# Shaping an antibody interface on dTDP-4-dehydrorhamnose 3,5-epimerase

The site considered here, on dTDP-4-dehydrorhamnose 3,5-epimerase from Pseudomonadota, posed a problem of mixed chemistry. Its strands and loops placed hydrophobic side chains among acidic and basic ones, so an antibody Fv had to cover nonpolar surface without stranding polar groups. All structures and binding outcomes described here were computed, and none was measured.

Target sequence: MDKGVTLFPGVIVTPLNKVHHSKGDIFHVLKRSESSYSDFGEAYFTSVYAGVTKGWKKHTRMRMNLVVPVGDVTFFIHCEKEGKTESITLGGKHYARLTIEPGYWVAFRGEEQAINLVLNIASLPHDPLEAESFELNRFPLS

Starting Fv: VH: EVQLVESGGGLVKPGGSLRLSCAASGYTFSSPSIHWVRQAPGKGLEWIGYIFRDSEYTHYNEKFKTRFTISVDKAKNSAYLQMNSLRAEDTAVYYCTRRRRSFLTLLYWGQGTLVTVSS VL: DIQMTQSPSSLSASVGDRVTITCRASEDIRSVLAWYQQKPGKVPKLLIYDADTLQTGVPSRFSGTGSGTDYTLTISSLQPEDVATYFCQQGLYEPTTFGQGTKLEIK

Predicted structure:
């Protein structure tokens, strides 16, 4: 079921279906039966303007399931254990779910001039005690 | 510059074992995983699997997972491919590779090491 | 696993000719398609990634097109040094898979 690519051991990209329908496409996101699902805490949208990068942020307990239903967003994922940053652009060309286990640093940049919209289906509700932040220059984006 | 050097190839009899090495040099921050790919003489390419250096997480092409094992030595910045129960069809040049970021496109390739399985 | 089928298996062309090689995936691979050149006795070299993006240092006579399941590599004006076997690869799904190769020769 969760066919895709592993960017880090805890970071998986799963291609998703956009099912054409004459009255509007159906964007599949996440099913409870999928291995990427662990629990539901909250779901929220966040946006990012073209050329703007948000982050870095690390969650110490939350699993994130991220999709980009509108626009294009480049995610940067830094793994301290590997000393490396991966990136992936999701959105119209690559409609996929990005699953990130706790402990990875995440930043993201908007690529479209119009709206860039990210949905997070999080395993925990918002809790600032399990989240950490650094300024963007703390880790290389490339 | 990222460089990858395979070694350990040679002639081995059917049913035998062989361990290949992949030494990385230059900057090690280009890719988090080290992949193994093989090419039988005059044939196409087959992906074997990968390993992440620090976590040692592995993933294998199902075709190989019962006979082949990928491992690392972090101190030497090296990966290994242990091949057991070798067969004639395992005769190939074996490459270690590193991918581009994002997807599984393979960017950096070693020179390859030839494994010949024959009596 | 996603099967990658190249056509033709081999071809001969003259210097200056426009050459096309096709690659079909058994499933939609969302343009996550790479092309490799392997000259005789050498290792594979990445030419094109993401279906249409030229790798650094690759001559501009190489180009790629396609989407979904159907992809094409084009050499706009064949040069003698382009004698090689060309492979496509889908990089969207594990296990990553390759086409069987297309051998290109100069007549």

Numbering is sequential along each chain. Binder residues are marked VH or VL, and unmarked residues belong to the target. At each step, a script made swaps in the working design, the best obtained up to that point.

## The VH loops

The first step changed VH Tyr50 to Asp and VH Arg99 to Asn. The tyrosine had hydrogen-bonded to Thr6, while the arginine had lain against Leu7, bonded to its backbone and formed a salt bridge with Glu86. Predicted affinity went down sharply, and the starting design was retained. The variant could not be placed reliably, perhaps because neither shorter side chain could reach the former partners.

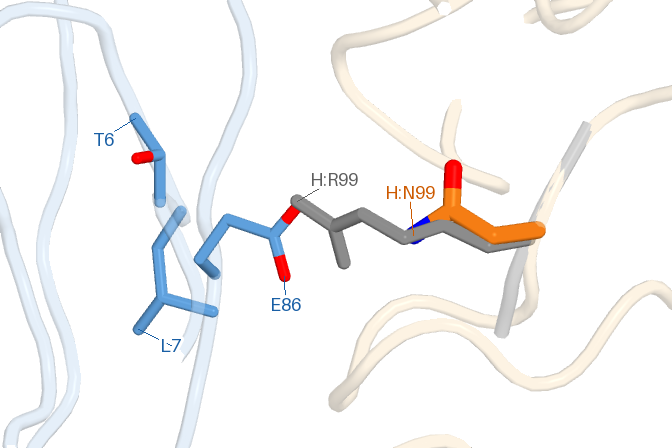
VH Arg99 to Asn near Thr6, Leu7 and Glu86, with the variant laid onto the earlier pose (old side chain gray, new one orange, target residues blue). Each close-up shows one of several predicted models, with close polar atoms joined by dashes; the text follows the consensus of the predictions, so the two can differ.

The next swaps were VH Ser31 to Glu and VH Asp54 to Tyr. The serine had grazed Lys84; the aspartate had rested against Lys81 and the like-charged Glu82. Modelled binding trailed that of the working design, and both were discarded. The glutamate only brushed Lys84, and the tyrosine kept a backbone hydrogen bond to Glu82 but left Lys81. VH Arg101 also lost its bond to Leu141. These losses may have outweighed any relief of repulsion.

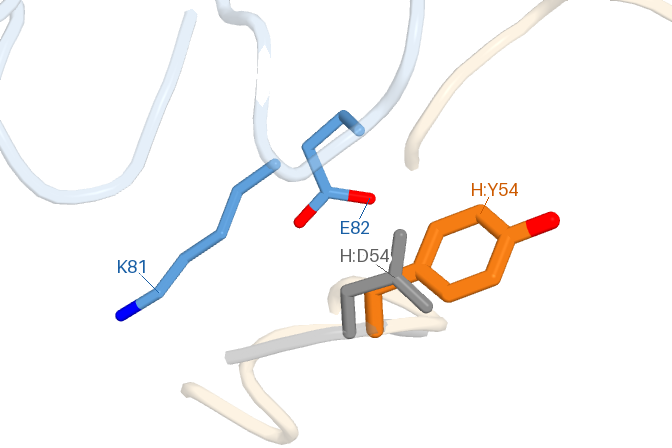
VH Asp54 to Tyr, with Lys81 and Glu82.

The third step changed VH Asp54 to Lys, at the same spot, and VL Ser31 to Tyr, where the serine had scarcely reached Lys93. The predicted affinity exceeded that of the working design, and both swaps were carried forward. The lysine held both Lys81 and Glu82 without the acidic clash. The tyrosine lay against Lys93, which gained a salt bridge with VL Asp52. Better charge matching and fuller coverage could each have contributed.

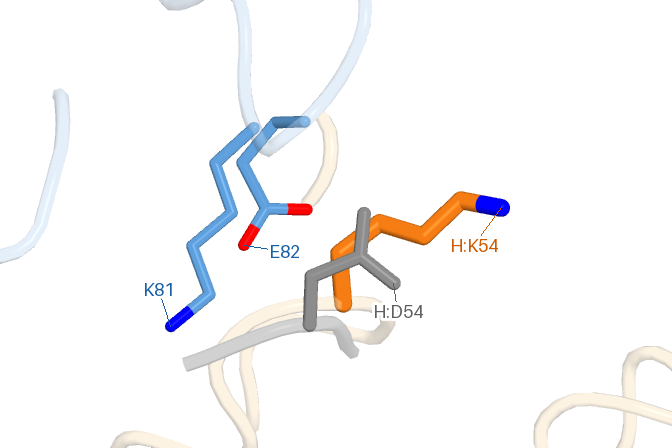
VH Asp54 to Lys, with Lys81 and Glu82.

## CDR-H3 and CDR-L1

VH Ser102 to Tyr was then paired with VL Tyr31 to Asp. The serine had touched Ile88 and bonded to the Ser87 backbone through both main chain and side chain; the tyrosine had covered Lys93. With these swaps, computed affinity fell steeply, and neither was kept. The new ring met Leu7, Ser87 and Ile88, but the hydrogen bonds vanished, suggesting that bulk disturbed the backbone pairing. The aspartate found no lasting partner.

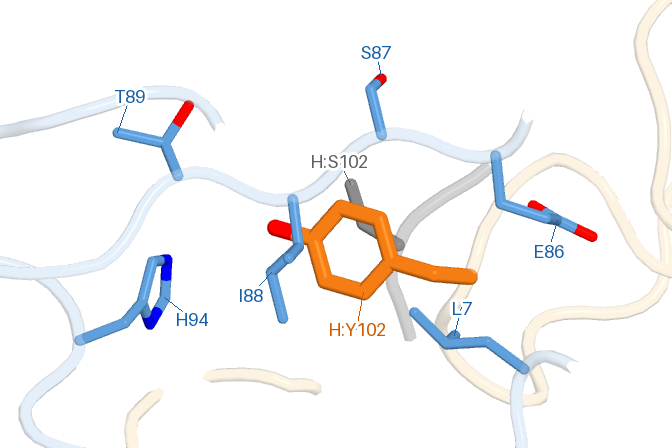
VH Ser102 to Tyr, with Leu7, Glu86, Ser87 and Ile88.

The fifth step changed VH Arg53 to Leu and VL Arg30 to Leu. The former arginine had skimmed Glu82, and the latter had bonded to the Leu16 backbone and, through its own backbone, to His94. The variant showed a predicted gain in affinity and became the working design. VH Leu53 remained peripheral, while VL Leu30 kept the His94 bond and settled against Pro15. VH Phe29 also reached Ser142. Nonpolar contact with the proline, or less positive charge near Lys93, may have helped.

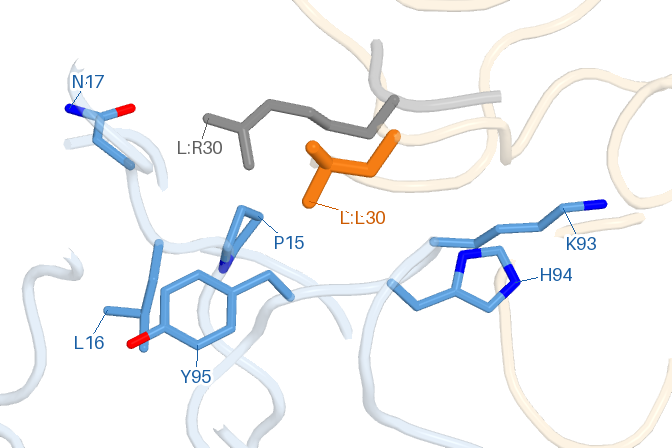
VL Arg30 to Leu, with Pro15, Leu16, Lys93, His94 and Tyr95.

Next came VH Ser55 to Gly and VH Arg101 to Gly. The serine had touched Lys81 and bonded to Glu82; the arginine had touched Ser142 and bonded to the backbones of Thr85 and Leu141. Predicted affinity dropped markedly, and the pair was rejected. VH Gly55 retained only a backbone bond to Glu82, and VH Gly101 merely grazed Glu86. Removing side chains that supplied hydrogen bonds was the likely cost.

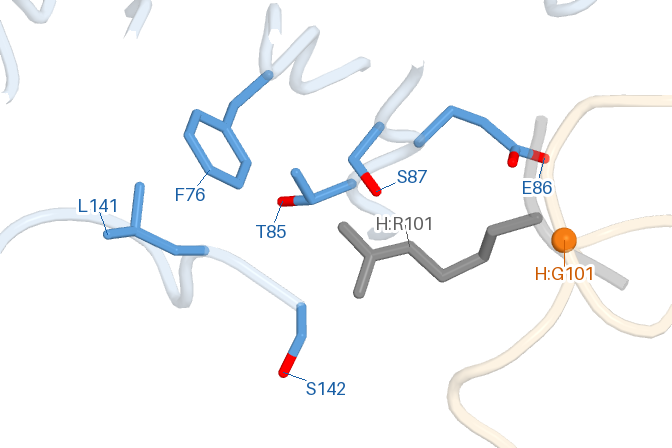
VH Arg101 to Gly, with Thr85, Glu86, Leu141 and Ser142.

The seventh step combined VH Arg99 to Tyr with VL Tyr31 to Arg. The arginine had by then linked the Thr6 backbone to Glu86, and the tyrosine still covered Lys93. Modelled binding lagged far behind that of the working design, which stood. No dependable arrangement of the complex emerged. Plausibly, tyrosine could not replace the salt bridge, and the incoming arginine was repelled by Lys93.

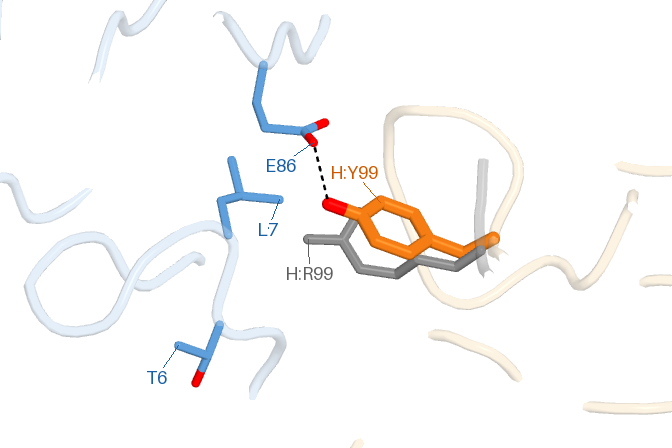
VH Arg99 to Tyr, with Thr6, Leu7 and Glu86.

## CDR-L3 and the flanking loops

VL Tyr31 to Pro and VL Tyr93 to Asn replaced rings that had touched Lys93 and the Asp2–Pro15 patch, respectively. The predicted affinity roughly equalled that of the working design, which was left unchanged. Proline maintained the Lys93 contact, while asparagine met Lys3 and bonded to the Gly4 backbone. VL Glu27 also gained a salt bridge with Lys3, so new polar contacts may have offset the lost aromatic surface.

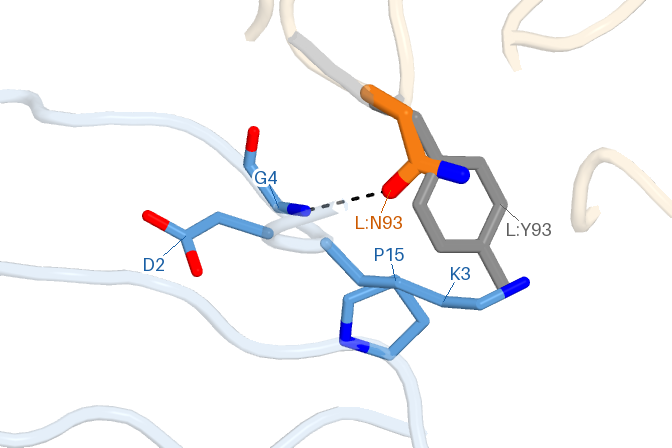
VL Tyr93 to Asn, with Asp2, Lys3, Gly4 and Pro15.

The ninth step changed VL Val32 to Leu and VL Glu94 to Lys. The valine had brushed His94. The glutamate had run along Lys3 to Thr6, pairing backbones with Lys3 and Gly4 and forming a salt bridge with Lys3. Here computed affinity slipped a long way, and the swaps were dropped. The leucine reached Pro15, and the lysine bonded to Thr6 but paired with Asp2 instead. Charge reversal beside Lys3 had probably shifted this segment.

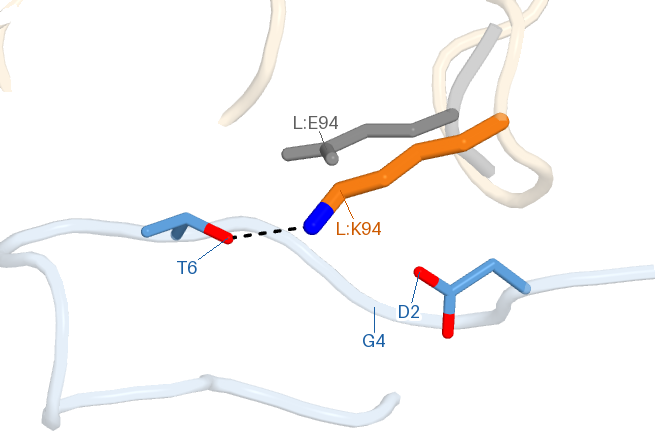
VL Glu94 to Lys near Asp2, Gly4 and Thr6, with the old binder laid onto the new pose.

VH Ser55 to Ile followed, together with VL Leu30 to Lys. The serine had engaged Lys81 and Glu82, and the leucine Pro15 and His94. The result was a predicted loss of affinity, and neither swap survived. Isoleucine touched Pro9 and Glu82 but gave up the side-chain hydrogen bond. Lysine kept the leucine's contacts and added a bond to the Leu16 backbone. The missing hydroxyl, or the restored positive charge, may have outweighed that addition.

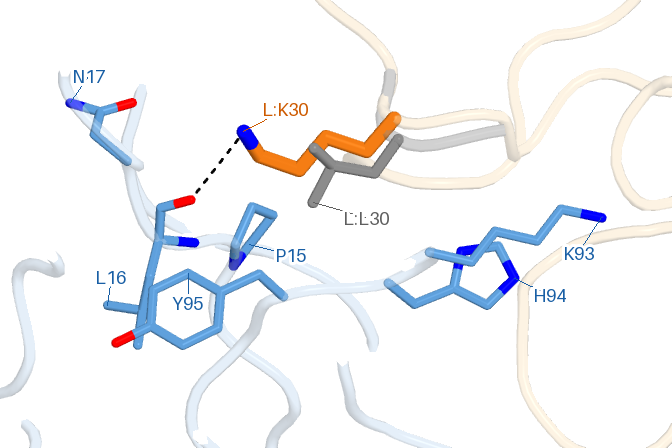
VL Leu30 to Lys, with Pro15, Leu16, Lys93, His94 and Tyr95.

The eleventh step changed VH Pro32 to Asp and VL Tyr93 to Phe. The proline had nestled among Phe8, Glu82 and Lys84, and the tyrosine against Asp2 and Pro15. Predicted affinity went down heavily, and the variant was set aside. Phenylalanine touched Lys3 and Pro15. Aspartate formed a salt bridge with Lys84 but abandoned Phe8, and neighbouring VH Thr28, VH Phe29 and VH Ser31 all lost contacts. The proline had probably helped to shape CDR-H1.

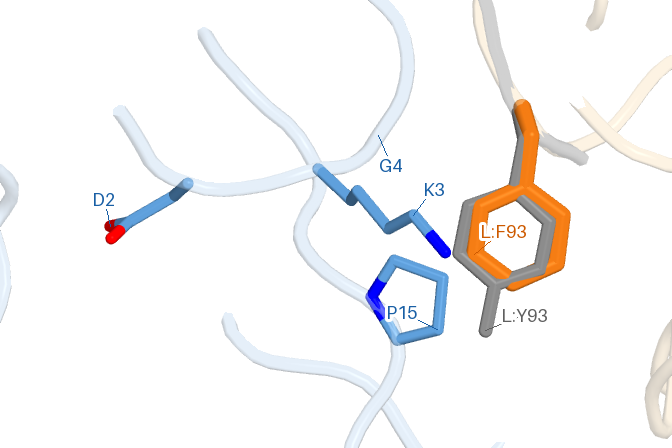
VL Tyr93 to Phe, with Asp2, Lys3, Gly4 and Pro15.

VH Arg99 to Phe and VL Tyr93 to Met then altered the residues facing Thr6 and Glu86, and Asp2 and Pro15, respectively. Modelled binding fell far short of the working design's, and both were discarded. Methionine lay against Lys3 and Pro15, whereas phenylalanine held no consistent contact. Since VL Tyr93 had already proved replaceable in one pairing, the lost arginine was the likelier cause.

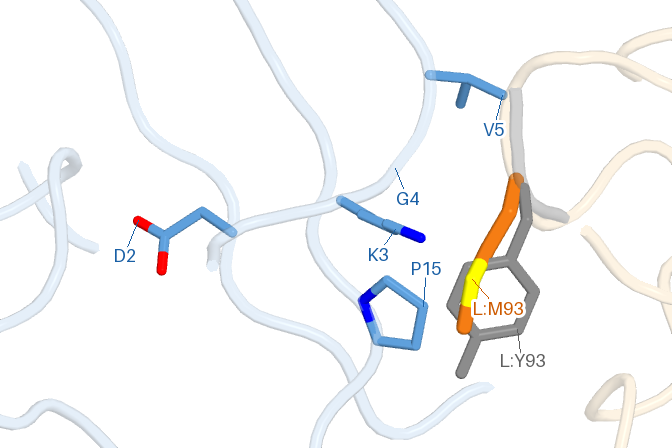
VL Tyr93 to Met, with Asp2, Lys3, Val5 and Pro15.

## The centre of the site and its margins

The thirteenth step introduced VH Phe52 to Trp and VL Gly91 to Tyr. The phenylalanine had fitted against Thr6, Leu7, Phe8, Pro9 and Glu82, while the glycine had grazed Val5. The predicted affinity was far below that of the working design, which remained in place. The complex had no trustworthy placement, so crowding by either larger ring was only a conjecture.

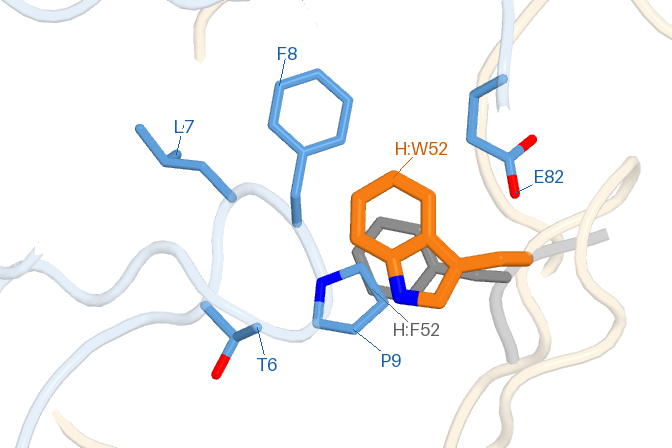
VH Phe52 to Trp, with Thr6, Leu7, Phe8, Pro9 and Glu82.

VH Phe29 to Tyr, at a contact with Ser142, was next combined with VH Ser102 to Tyr, at the contact with Ser87 and Ile88. Computed affinity declined steeply, and the pair was rejected. VH Tyr29 left Ser142 and only skimmed Lys84. VH Tyr102 again touched Ser87 and Ile88 without hydrogen-bonding, strengthening the inference that a ring obstructed backbone pairing there.

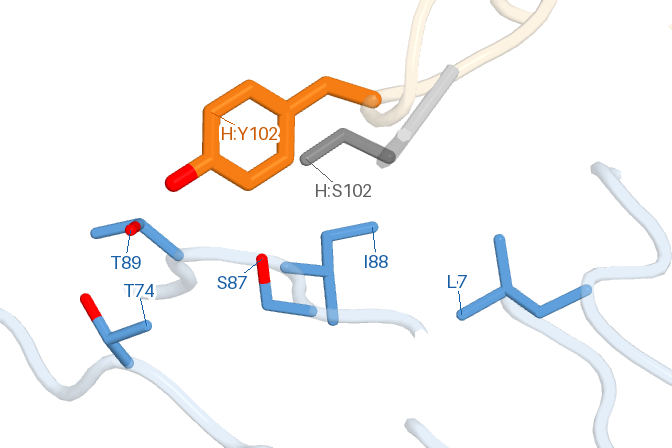
VH Ser102 to Tyr, with Leu7, Ser87, Ile88 and Thr89.

The fifteenth step changed VH Ser102 to Gly and VL Leu30 to Gln, whose predecessors had engaged Ser87 and Ile88, and Pro15 and His94, respectively. The variant showed a predicted gain in affinity, and both swaps entered the working design. Glycine preserved the backbone pairing with Ser87 and bonded to Glu86, suggesting that the main chain mattered more than the hydroxyl. Glutamine lay against His94 and bonded to the backbones of Leu16 and Tyr95, as the original arginine had, but without its charge. Their separate contributions remained unresolved.

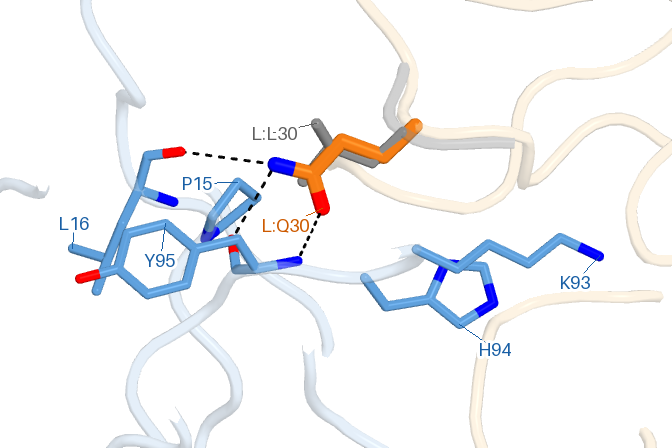
VL Leu30 to Gln, with Pro15, Leu16, His94 and Tyr95.

VH Arg99 to Pro and VL Val32 to Arg then replaced the link to Thr6 and Glu86 and a faint contact with His94. Predicted affinity went down sharply, and neither was adopted. Neither newcomer engaged the target steadily, and VH Gly102 lost its pairing with Ser87. Proline probably both removed the salt bridge and distorted CDR-H3.

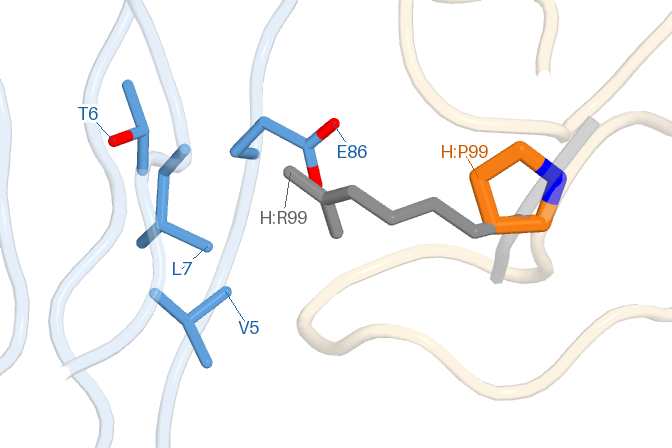
VH Arg99 to Pro, with Val5, Thr6, Leu7 and Glu86.

The seventeenth step changed VH Ser31 to Thr and VL Leu92 to Arg. The serine had come to hydrogen-bond with Glu86, and the leucine rested on Pro15. Modelled binding trailed that of the working design, which was retained. Threonine lost the Glu86 bond. Arginine kept Pro15 and bonded to the backbones of Leu16 and Tyr95, possibly competing with VL Gln30, which no longer lay against His94.

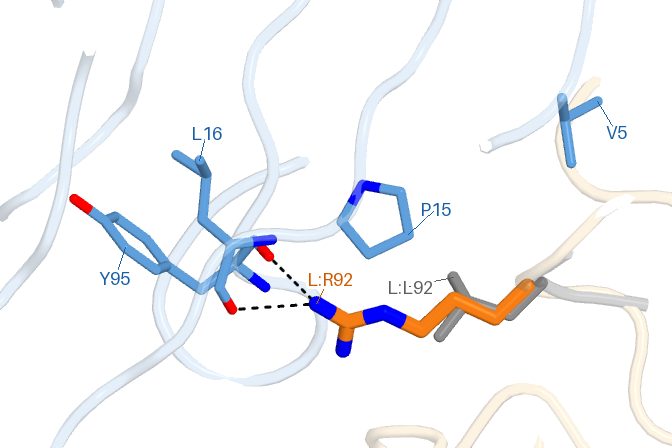
VL Leu92 to Arg, with Pro15, Leu16 and Tyr95.

## What the site asked of a binder

The best design overall came from the fifteenth step. It carried VH Leu53, VH Lys54, VH Gly102, VL Gln30 and VL Tyr31, had a confidently modelled interface, and was predicted to bind far better than the starting Fv.

Final Fv: VH: EVQLVESGGGLVKPGGSLRLSCAASGYTFSSPSIHWVRQAPGKGLEWIGYIFLKSEYTHYNEKFKTRFTISVDKAKNSAYLQMNSLRAEDTAVYYCTRRRRGFLTLLYWGQGTLVTVSS VL: DIQMTQSPSSLSASVGDRVTITCRASEDIQYVLAWYQQKPGKVPKLLIYDADTLQTGVPSRFSGTGSGTDYTLTISSLQPEDVATYFCQQGLYEPTTFGQGTKLEIK

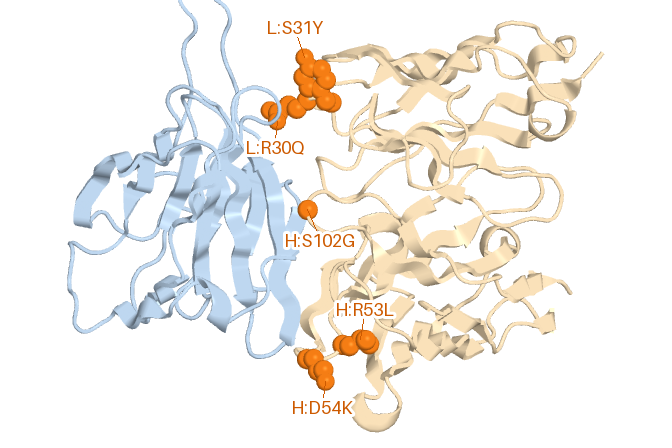
The final complex, with the target pale blue, the binder pale orange and side chains that differ from the start as orange spheres.

Because swaps came in pairs, preferences at single positions remained inferences. The predictions favored a nonpolar centre, with VH Phe52 and VH Pro32 against Phe8, flanked by polar anchors: VH Arg99 at Glu86, VH Arg101 at the Leu141 backbone and VL Glu94 along Lys3 to Thr6. They favored a very small residue at VH 102 for backbone pairing with Ser87, serines at VH 31 and VH 55, and lysine at VH 54 beside Glu82. At the margin they favored an uncharged residue at VL 30, ideally a hydrogen-bond donor, and tyrosine or proline at VL 31 against Lys93.

The predictions disfavored any tested replacement of VH Arg99, added bulk at VH 52, VH 102 or VL 91, charge reversal at VL 94, and positive charge at VL 30 or VL 92. New contacts did not suffice when they came at the expense of established hydrogen bonds and salt bridges.